A nanobody against a bacterial kinase fragment: which side chains suit the strand from R69 to V74

The target is a serine/threonine protein kinase from Corallococcus, possibly one domain of it: MTPPPSANAPPAPPVEDAAKAVGTLQVSAIPYATVFLGAKRLGDVQGRTSFKVAPGTYTLQFQHPAGSRTYTVVVPANGTVTQDFRAPKSR
The binder is a nanobody, numbered sequentially along the chain, and it starts as: QVQLQESGGGLVQPGGSLRLSCAASGDLSSLKLVGWYRQAPGHQRELVAVKVSGGAGRYTESVKGRFTISRDNARKMVYLQMNSLKPEDTAVYYCNAALTYSMSDDGDGDDYWGQGTQVTVSS

A model of the two together, with the target as the first chain:
Amino acid sequence: MTPPPSANAPPAPPVEDAAKAVGTLQVSAIPYATVFLGAKRLGDVQGRTSFKVAPGTYTLQFQHPAGSRTYTVVVPANGTVTQDFRAPKSR
Amino acid sequence: QVQLQESGGGLVQPGGSLRLSCAASGDLSSLKLVGWYRQAPGHQRELVAVKVSGGAGRYTESVKGRFTISRDNARKMVYLQMNSLKPEDTAVYYCNAALTYSMSDDGDGDDYWGQGTQVTVSS
């Protein structure tokens, strides 16, 4: 929550009609991966999982012991971006 | 299939300008993202600019205010206007495009890449 502005300046985020739109990041990891969005750990993913995410541009990382992958994703407002990950086969 | 070919690189003095062009063979209107990456010798490839179809461009911090990404669907072109060039901008510049809202930073994904065009800003 931002402090209310002085009489001279508007608050940073406005009220309800600018209430944040959300997007959906849908990921798939086979057999599994630990998923990061920017610096935030989203968790361990096995198969297909979705997350509600603020619109924006992010670095998406799938971490797996056999190899990790990084993507630049753009999450659209009220829309979906999908990224699949398949780990290398050898263990 | 989409194939991408860059042009417009070259040698330019510091403070100068160049406009890179990227010609797409195929339907540019189906692409969700277009972008430019660059790679200097001995460095990792880095994102320079990315643009959502119909949206504003996004830029890496070191080029904000100097570079502008644009696209012309009728001509099947993506552009990078580079102003106020610095020696640090010397690199091979790659055009990139994706059918989704995701591009591989490592170049090992399903997105499309050009062969690159050299930009040299003389020291």

Where does the nanobody sit? Mostly along one target strand, S68 to V74, with T57, P76 and the stretch V81 to Q83 close by. The starting CDR3 runs beside that strand: the backbones of binder residues Y101, M103 and D105 hydrogen-bond to the backbones of target V74, T72 and T70. Around this ladder, binder L33 and V52 pack on V74, Y101 also covers P76 and V81, S102 hydrogen-bonds to Q83, S104 packs on Y71, and D108 forms a salt bridge with R69. So the surface offers threonines, a greasy patch around V74, an aromatic ring and a positive charge. Every verdict below, like every structure, is computed, not measured: it reflects how a structure prediction model rated the interface.

Let us begin in CDR3 with M103I/D106E. M103 pairs with T72 through its backbone, and D106 only grazes R69 and T70. Is this variant predicted to be the better binder? No, predicted comparable, so the starting design stays the incumbent. I103 keeps the backbone bond to T72, E106 now hydrogen-bonds to T70, and V50 gains packing on V74. A backbone bond can survive a change of side chain, which probably explains why the first substitution costs so little.

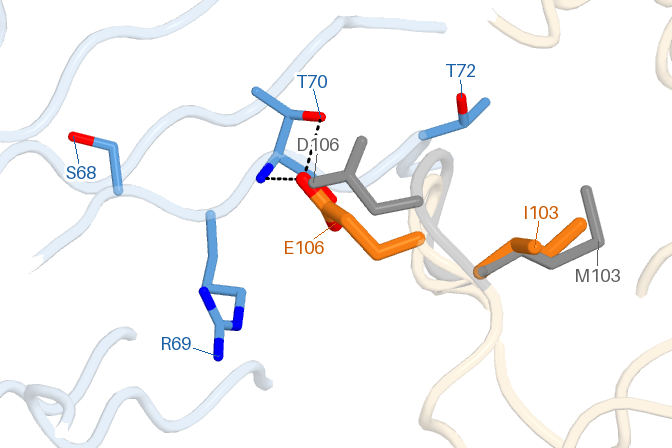
M103I and D106E on the binder, old side chains gray and new ones orange, beside target residues R69, T70 and T72 in blue. Only one of the repeated predictions is pictured each time, with dashes for its possible hydrogen bonds; the text follows the consensus of the predictions, so the two can differ.

Now take S102V/D106E. S102 hydrogen-bonds to Q83, while D106 again makes only marginal contact with R69 and T70. In which direction does predicted affinity shift? Downward; affinity likely drops, and the incumbent stays. The model settles on no reliable arrangement, so there are no new contacts to read. Valine is nonpolar where serine is polar, but whether that is the cause remains open.

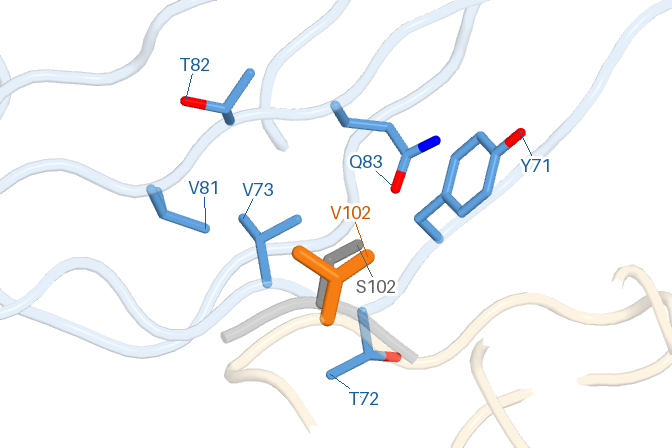
S102V on the binder, with target residues Y71, V73 and Q83 nearby.

The next step is Y101K/D105N. Y101 bonds to V74 through its backbone and packs on V74, P76 and V81; D105 bonds to T70 through its backbone, packs on T70 and Y71, and hydrogen-bonds to T72. I'm curious whether this pair leaves the target bound more firmly than the incumbent does. No, less firmly, by the prediction, and it is set aside. The pose is lost here too. One substitution removes an aromatic ring and the other a negative charge, and nothing separates their effects.

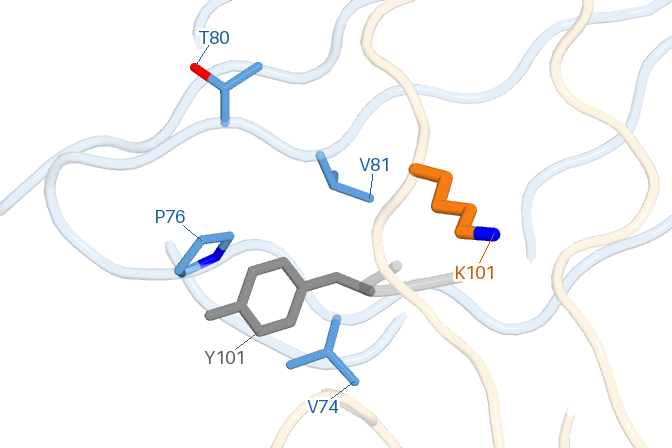
Y101K on the binder, laid onto the earlier design's pose, with target residues V74, P76 and V81.

Consider G57A/R58T/D106E, which reaches into CDR2. G57 touches nothing steadily, R58 lies near T57 without a firm contact, and D106 brushes R69 and T70. Is this the better binder? Yes, predicted far better, and it becomes the incumbent. A57 still has no steady contact, but T58 packs on T57 and hydrogen-bonds to it, and the E106 side chain hydrogen-bonds to the backbone of T70. A small polar residue plausibly suits T57 better than a long charged one, though the three substitutions share the credit.

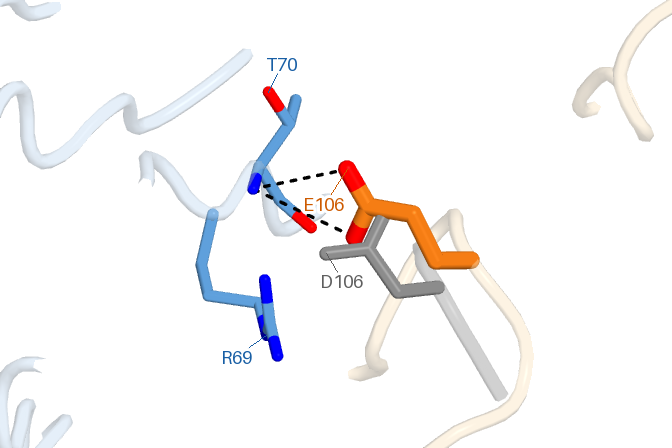
D106E on the binder, with the old binder laid onto the new pose, beside target residues R69 and T70.

What about L33Y/D105S? L33 packs on V74. D105 keeps its backbone bond to T70 and its packing on T70 and Y71, and its side chain now reaches both the side chain and the backbone of T72. Predict the direction. Downward, and steeply; affinity likely drops, and the incumbent holds. No dependable pose remains. Tyrosine is larger and more polar than leucine, perhaps a poorer match for V74, but the serine may be just as responsible.

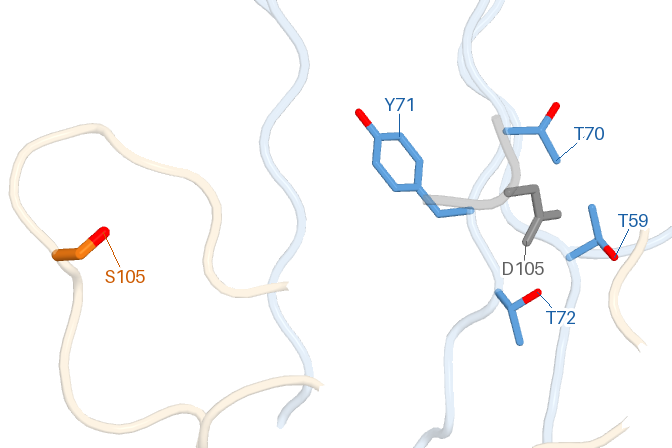
D105S on the binder, laid onto the earlier design's pose, with target residues T70, Y71 and T72.

Turn to Y101G/M103I. Y101 holds V74 through its backbone and covers V74, P76 and V81; M103 bonds to T72 through its backbone and packs on it. Does this variant grip the target more firmly? No, far less firmly, the model predicts, and the incumbent is unchanged. Its placement on the target is no longer trustworthy. Glycine has no side chain with which to cover the greasy patch, a likely part of the loss, though the pair was tested together.

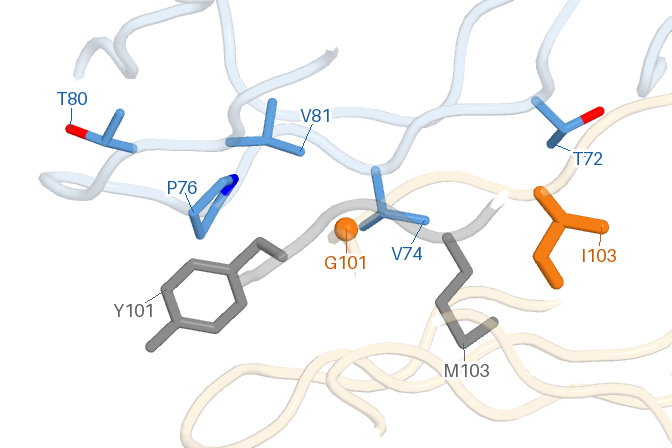
Y101G and M103I on the binder, with target residues T72, V74, P76 and V81.

Here is a triple, L33I/S102F/E106S. L33 packs on V74, S102 hydrogen-bonds to Q83, and E106 hydrogen-bonds to the backbone of T70. Is it the better binder? No, predicted far worse, and it is dropped. The interface cannot be modelled with confidence. Phenylalanine is much bulkier than serine, and S106 is shorter than glutamate and uncharged; either could hurt, and the triple does not say which does.

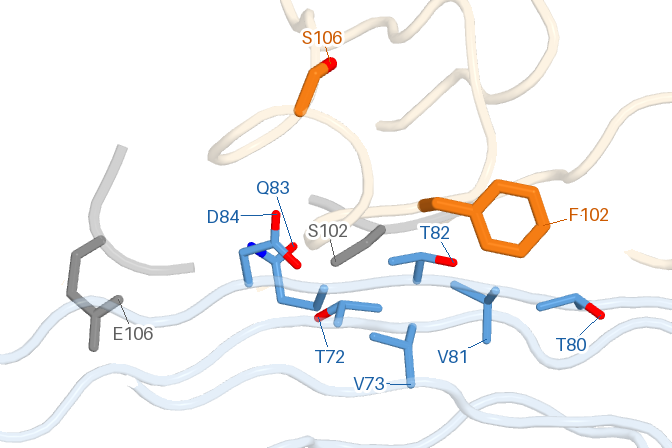
S102F and E106S on the binder, laid onto the earlier design's pose, with target residues T72, V73 and Q83.

Suppose the step is E106I/D108S. E106 hydrogen-bonds to the backbone of T70, and D108 forms the salt bridge with R69. Which way does affinity move? Sharply downward in the prediction, and the incumbent remains. This time the pose survives: I106 packs on R69, S108 touches nothing steadily, and D105 loses its bond to the backbone of T72. The likely reason is charge, since two acids near a positively charged arginine disappear at once.

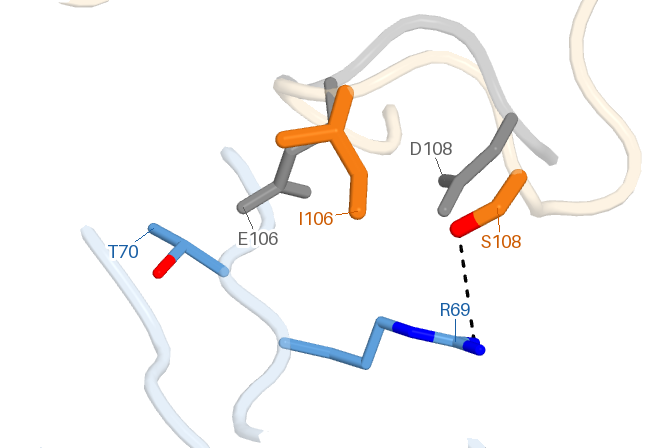
E106I and D108S on the binder, facing target residues R69 and T70.

If glycine is too little at 101, what of tryptophan? The step is Y101W/S104G, where Y101 bonds to V74 through its backbone and packs on V74, P76 and V81, and S104 packs on Y71. Is the target held more firmly? No, much less firmly, as predicted, and the incumbent stands. No credible pose emerges. Tryptophan is aromatic too, but larger, and may not fit; glycine at 104 also removes the side chain, so the blame is shared.

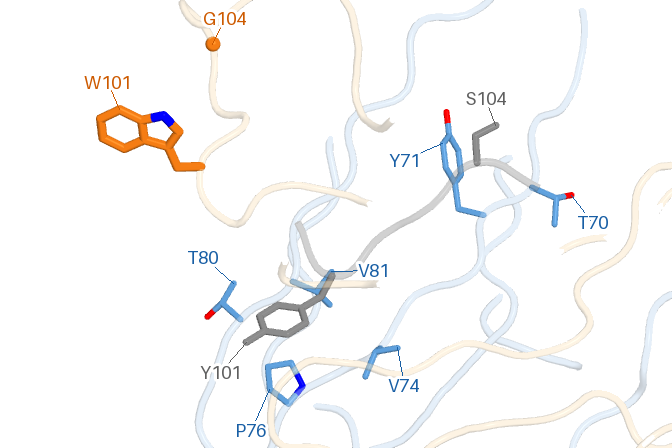
Y101W and S104G on the binder, laid onto the earlier design's pose, with target residues Y71, V74, P76 and V81.

Another triple is M103R/D105A/E106D. M103 bonds to T72 through its backbone and packs on it, D105 makes its set of contacts with T70, Y71 and T72, and E106 hydrogen-bonds to the backbone of T70. Would you call this the better binder? No, predicted far worse, so nothing is carried forward. The model again gives no usable contacts. Arginine brings bulk and a positive charge to a position that faces a threonine, a possible cause among three.

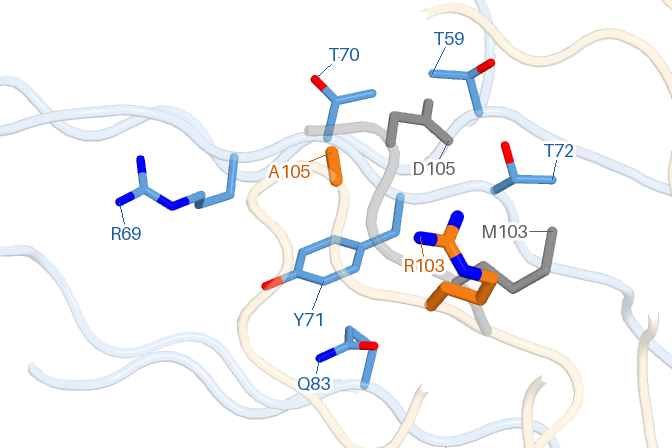
M103R and D105A on the binder, laid onto the earlier design's pose, with target residues R69, T70, Y71 and T72.

Now M103I/D105L. M103 has the same backbone bond and packing at T72, and D105 has its backbone bond to T70, its packing on T70 and Y71, and its side-chain bonds to T72. Predict the shift. Upward; affinity likely rises, and this becomes the incumbent. I103 keeps the backbone bond to T72. L105 keeps its own to T70 and packs on T70, but gives up the contacts with Y71 and T72. Fewer contacts do not explain a gain; perhaps a nonpolar side chain is simply easier to bury here than a charged one.

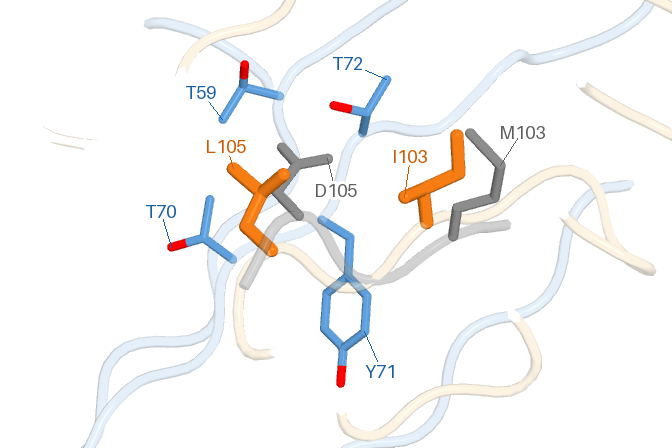
M103I and D105L on the binder, with target residues T70, Y71 and T72.

One substitution now stands alone: L31M in CDR1, where L31 has no steady contact with the target. Does it leave the target bound more firmly? Yes, more firmly, according to the prediction, and the incumbent changes. M31 has no steady contact either, so the interface offers no explanation. The effect may be indirect.

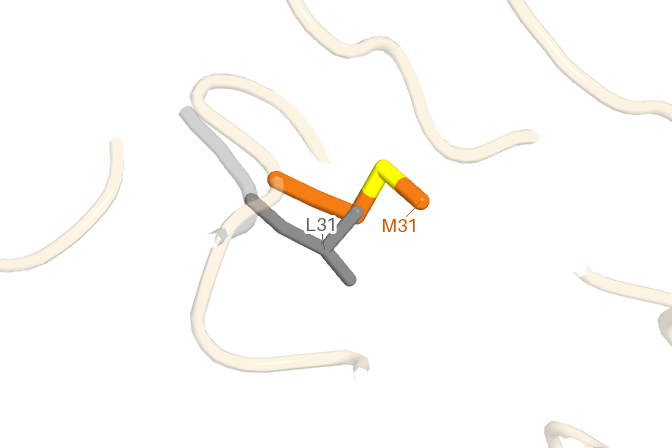
L31M on the binder, with no target residue close enough to be drawn.

Next comes L33P/I103T. L33 packs on V74, and I103 bonds to T72 through its backbone. Is the variant the better binder? No, predicted far worse, and the incumbent is kept. No reliable pose is left. Proline is smaller than leucine and offers V74 less to pack against, while threonine is more polar than isoleucine; the two are not separated.

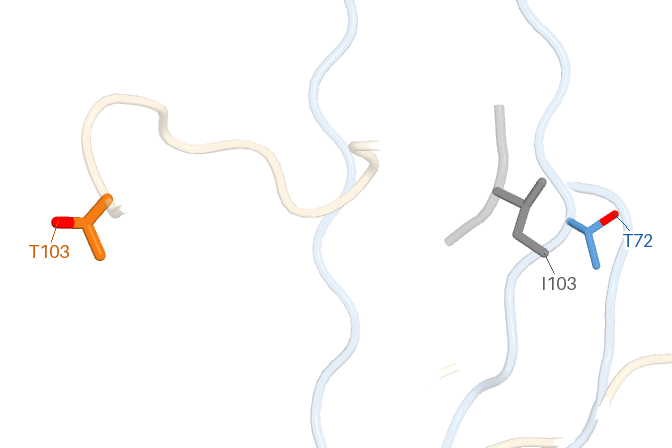
I103T on the binder, laid onto the earlier design's pose, beside target residue T72.

Position 102 returns in S102V/D108G. S102 hydrogen-bonds to Q83 and D108 holds R69 in a salt bridge, so both contacts are at stake. Which way does affinity go? Upward, in the model's estimate, and this is the new incumbent. V102 packs on Y71 and V73, and G108 touches nothing steadily. Y101 gains packing on V74 and E106 a hydrogen bond to T70, while V52 loses its packing on V74. Valine's nonpolar surface probably suits V73, and with E106 still near R69 the lost salt bridge seems affordable.

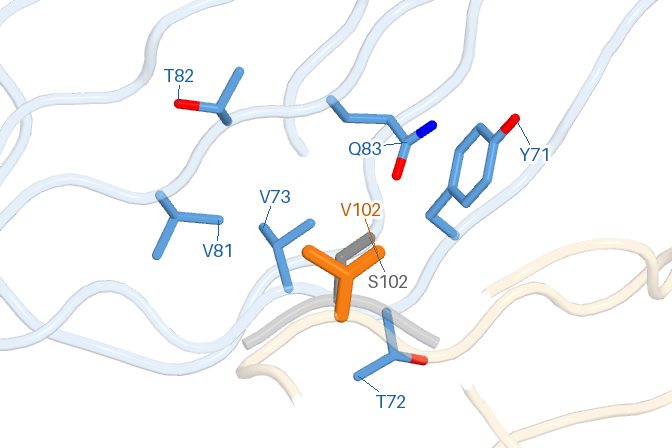
S102V on the binder, with target residues Y71, V73 and Q83.

Consider V52L/E106D. V52 now sits near V74 without a firm contact; E106 packs on R69 and T70 and hydrogen-bonds to T70, including its backbone. Is the hold firmer? No, less firm, the prediction says, and the incumbent stays. L52 does pack on V74, as does V50, but Y101 trades V74 for V81. D106 keeps R69 and the bond to the T70 backbone and loses the rest. Aspartate is shorter than glutamate, which may account for its thinner contact.

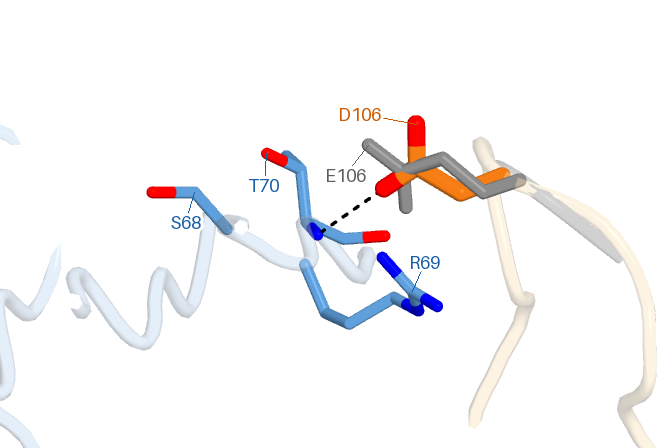
E106D on the binder, with target residues R69 and T70.

Then L33I/V102A/S104D. L33 packs on V74, V102 on Y71 and V73, and S104 on Y71. Better binder? No, predicted far worse, and it is not kept. The pose dissolves. Alanine offers less nonpolar surface than valine, and aspartate puts a charge against an aromatic ring; either is a plausible culprit, as is the isoleucine.

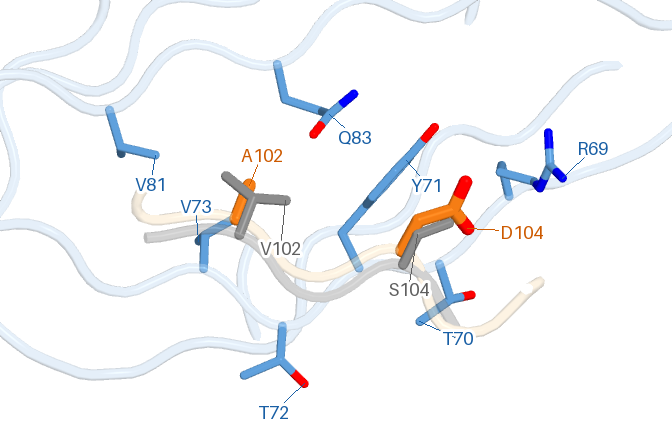
V102A and S104D on the binder, with target residues Y71, T72 and V73.

If alanine is too small at 102, is leucine better? The step is T58Y/V102L, with T58 packing on and hydrogen-bonding to T57, and V102 packing on Y71 and V73. Predict the direction. Far downward; affinity likely drops, and the incumbent survives. Nothing can be read from the uncertain pose. Both new side chains are larger than the old ones, so crowding is a fair guess.

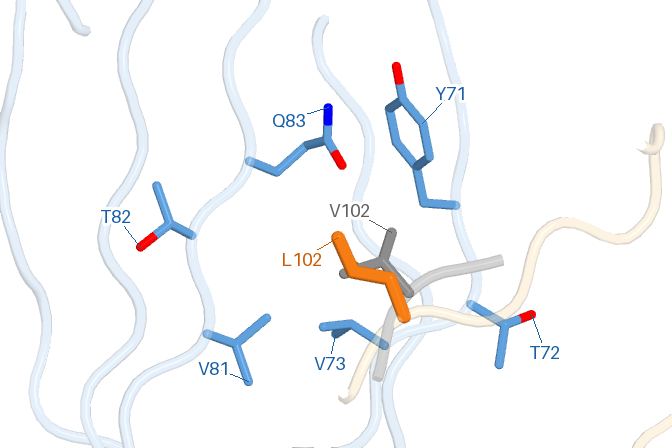
V102L on the binder, with target residues Y71, V73 and Q83.

Take A56G/L105A. A56 has no steady contact, while L105 bonds to T70 through its backbone and packs on T70 and Y71. Does the variant hold on more firmly? No, far less firmly, by the model's reckoning, and it goes no further. G56 still touches nothing. A105 keeps the backbone bond but loses the packing, E106 no longer packs on R69, and Y101 gains V81. Alanine is probably too small to cover T70 and Y71.

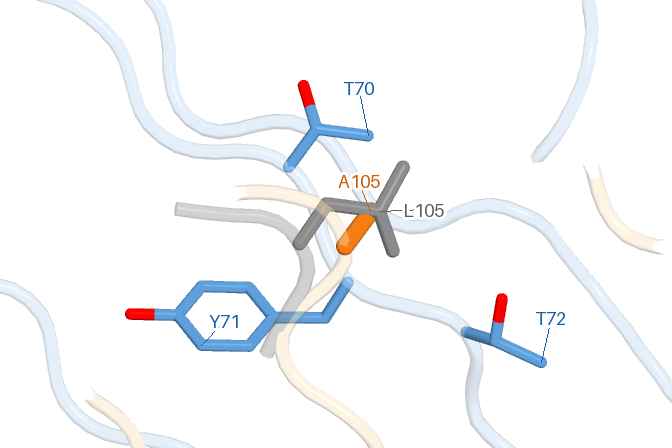
L105A on the binder, with target residues T70, Y71 and T72.

Finally, Y101R/L105I. Y101 bonds to V74 through its backbone and packs on it, and L105 has the contacts just described. Is this the better binder? No, predicted comparable, so the incumbent is not replaced. R101 keeps the backbone bond, adds a side-chain bond to the backbone of V74, and packs on V74, P76 and V81. I105 matches leucine's contacts, and V50 and V52 pack on V74. Arginine's long side chain can evidently cover this patch in the model, yet the extra contacts bring no predicted gain.

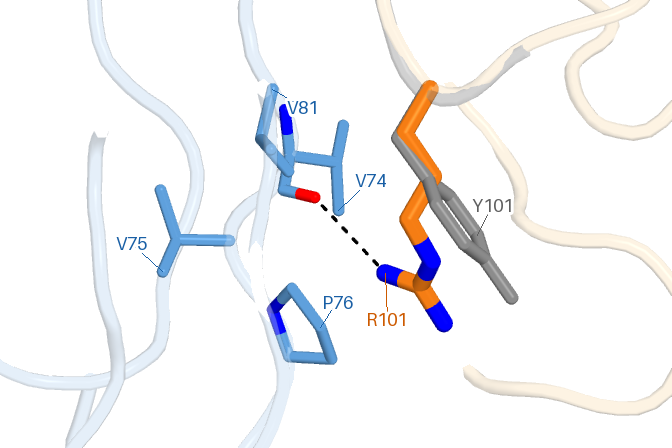
Y101R on the binder, with target residues V74, P76 and V81.

The best design is therefore the incumbent set by S102V/D108G, predicted to bind far better than the starting nanobody: QVQLQESGGGLVQPGGSLRLSCAASGDLSSMKLVGWYRQAPGHQRELVAVKVSGGAATYTESVKGRFTISRDNARKMVYLQMNSLKPEDTAVYYCNAALTYVISLEGGGDDYWGQGTQVTVSS

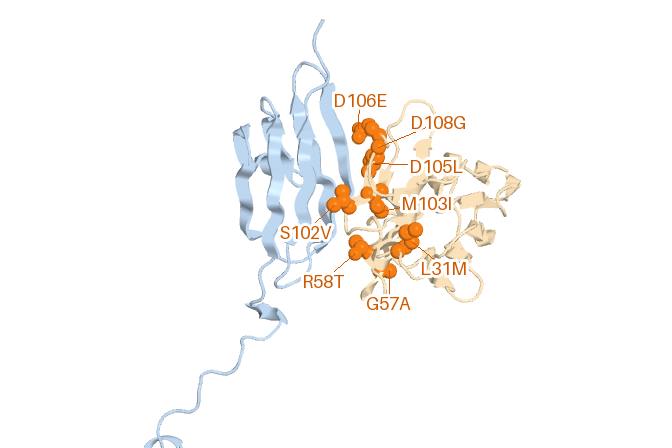
The whole complex, target pale blue and binder pale orange, with the side chains that differ from the start as orange spheres.

What does this target want from a binder? The predictions favor a CDR3 that runs along the strand, with the backbones of 101, 103 and 105 bonded to V74, T72 and T70. Around that ladder they favor leucine at 33 against V74, since tyrosine, isoleucine and proline all appear in losing combinations. At 101 they favor a side chain that covers V74: tyrosine serves, arginine looks comparable, and lysine, glycine and tryptophan all sit in weaker variants. At 105 a sizeable nonpolar residue, leucine or isoleucine, looks suitable, and alanine does not.

Position 102 depends on its surroundings. Valine falls short in one background and belongs to a winning pair in another, while phenylalanine, alanine and leucine appear only in losing ones. Isoleucine is acceptable at 103, small serine at 104 suits Y71, and threonine at 58 suits T57. Glutamate at 106 is the favored partner for R69 and T70, and the salt bridge from 108 seems dispensable while that glutamate remains. What to avoid, then, is stripping both acids from around R69, shrinking the side chain at 105, or crowding 102. Most of these substitutions were tested in company, so each lesson is a lean rather than a proof; only L31M stands alone, and its benefit has no visible contact behind it.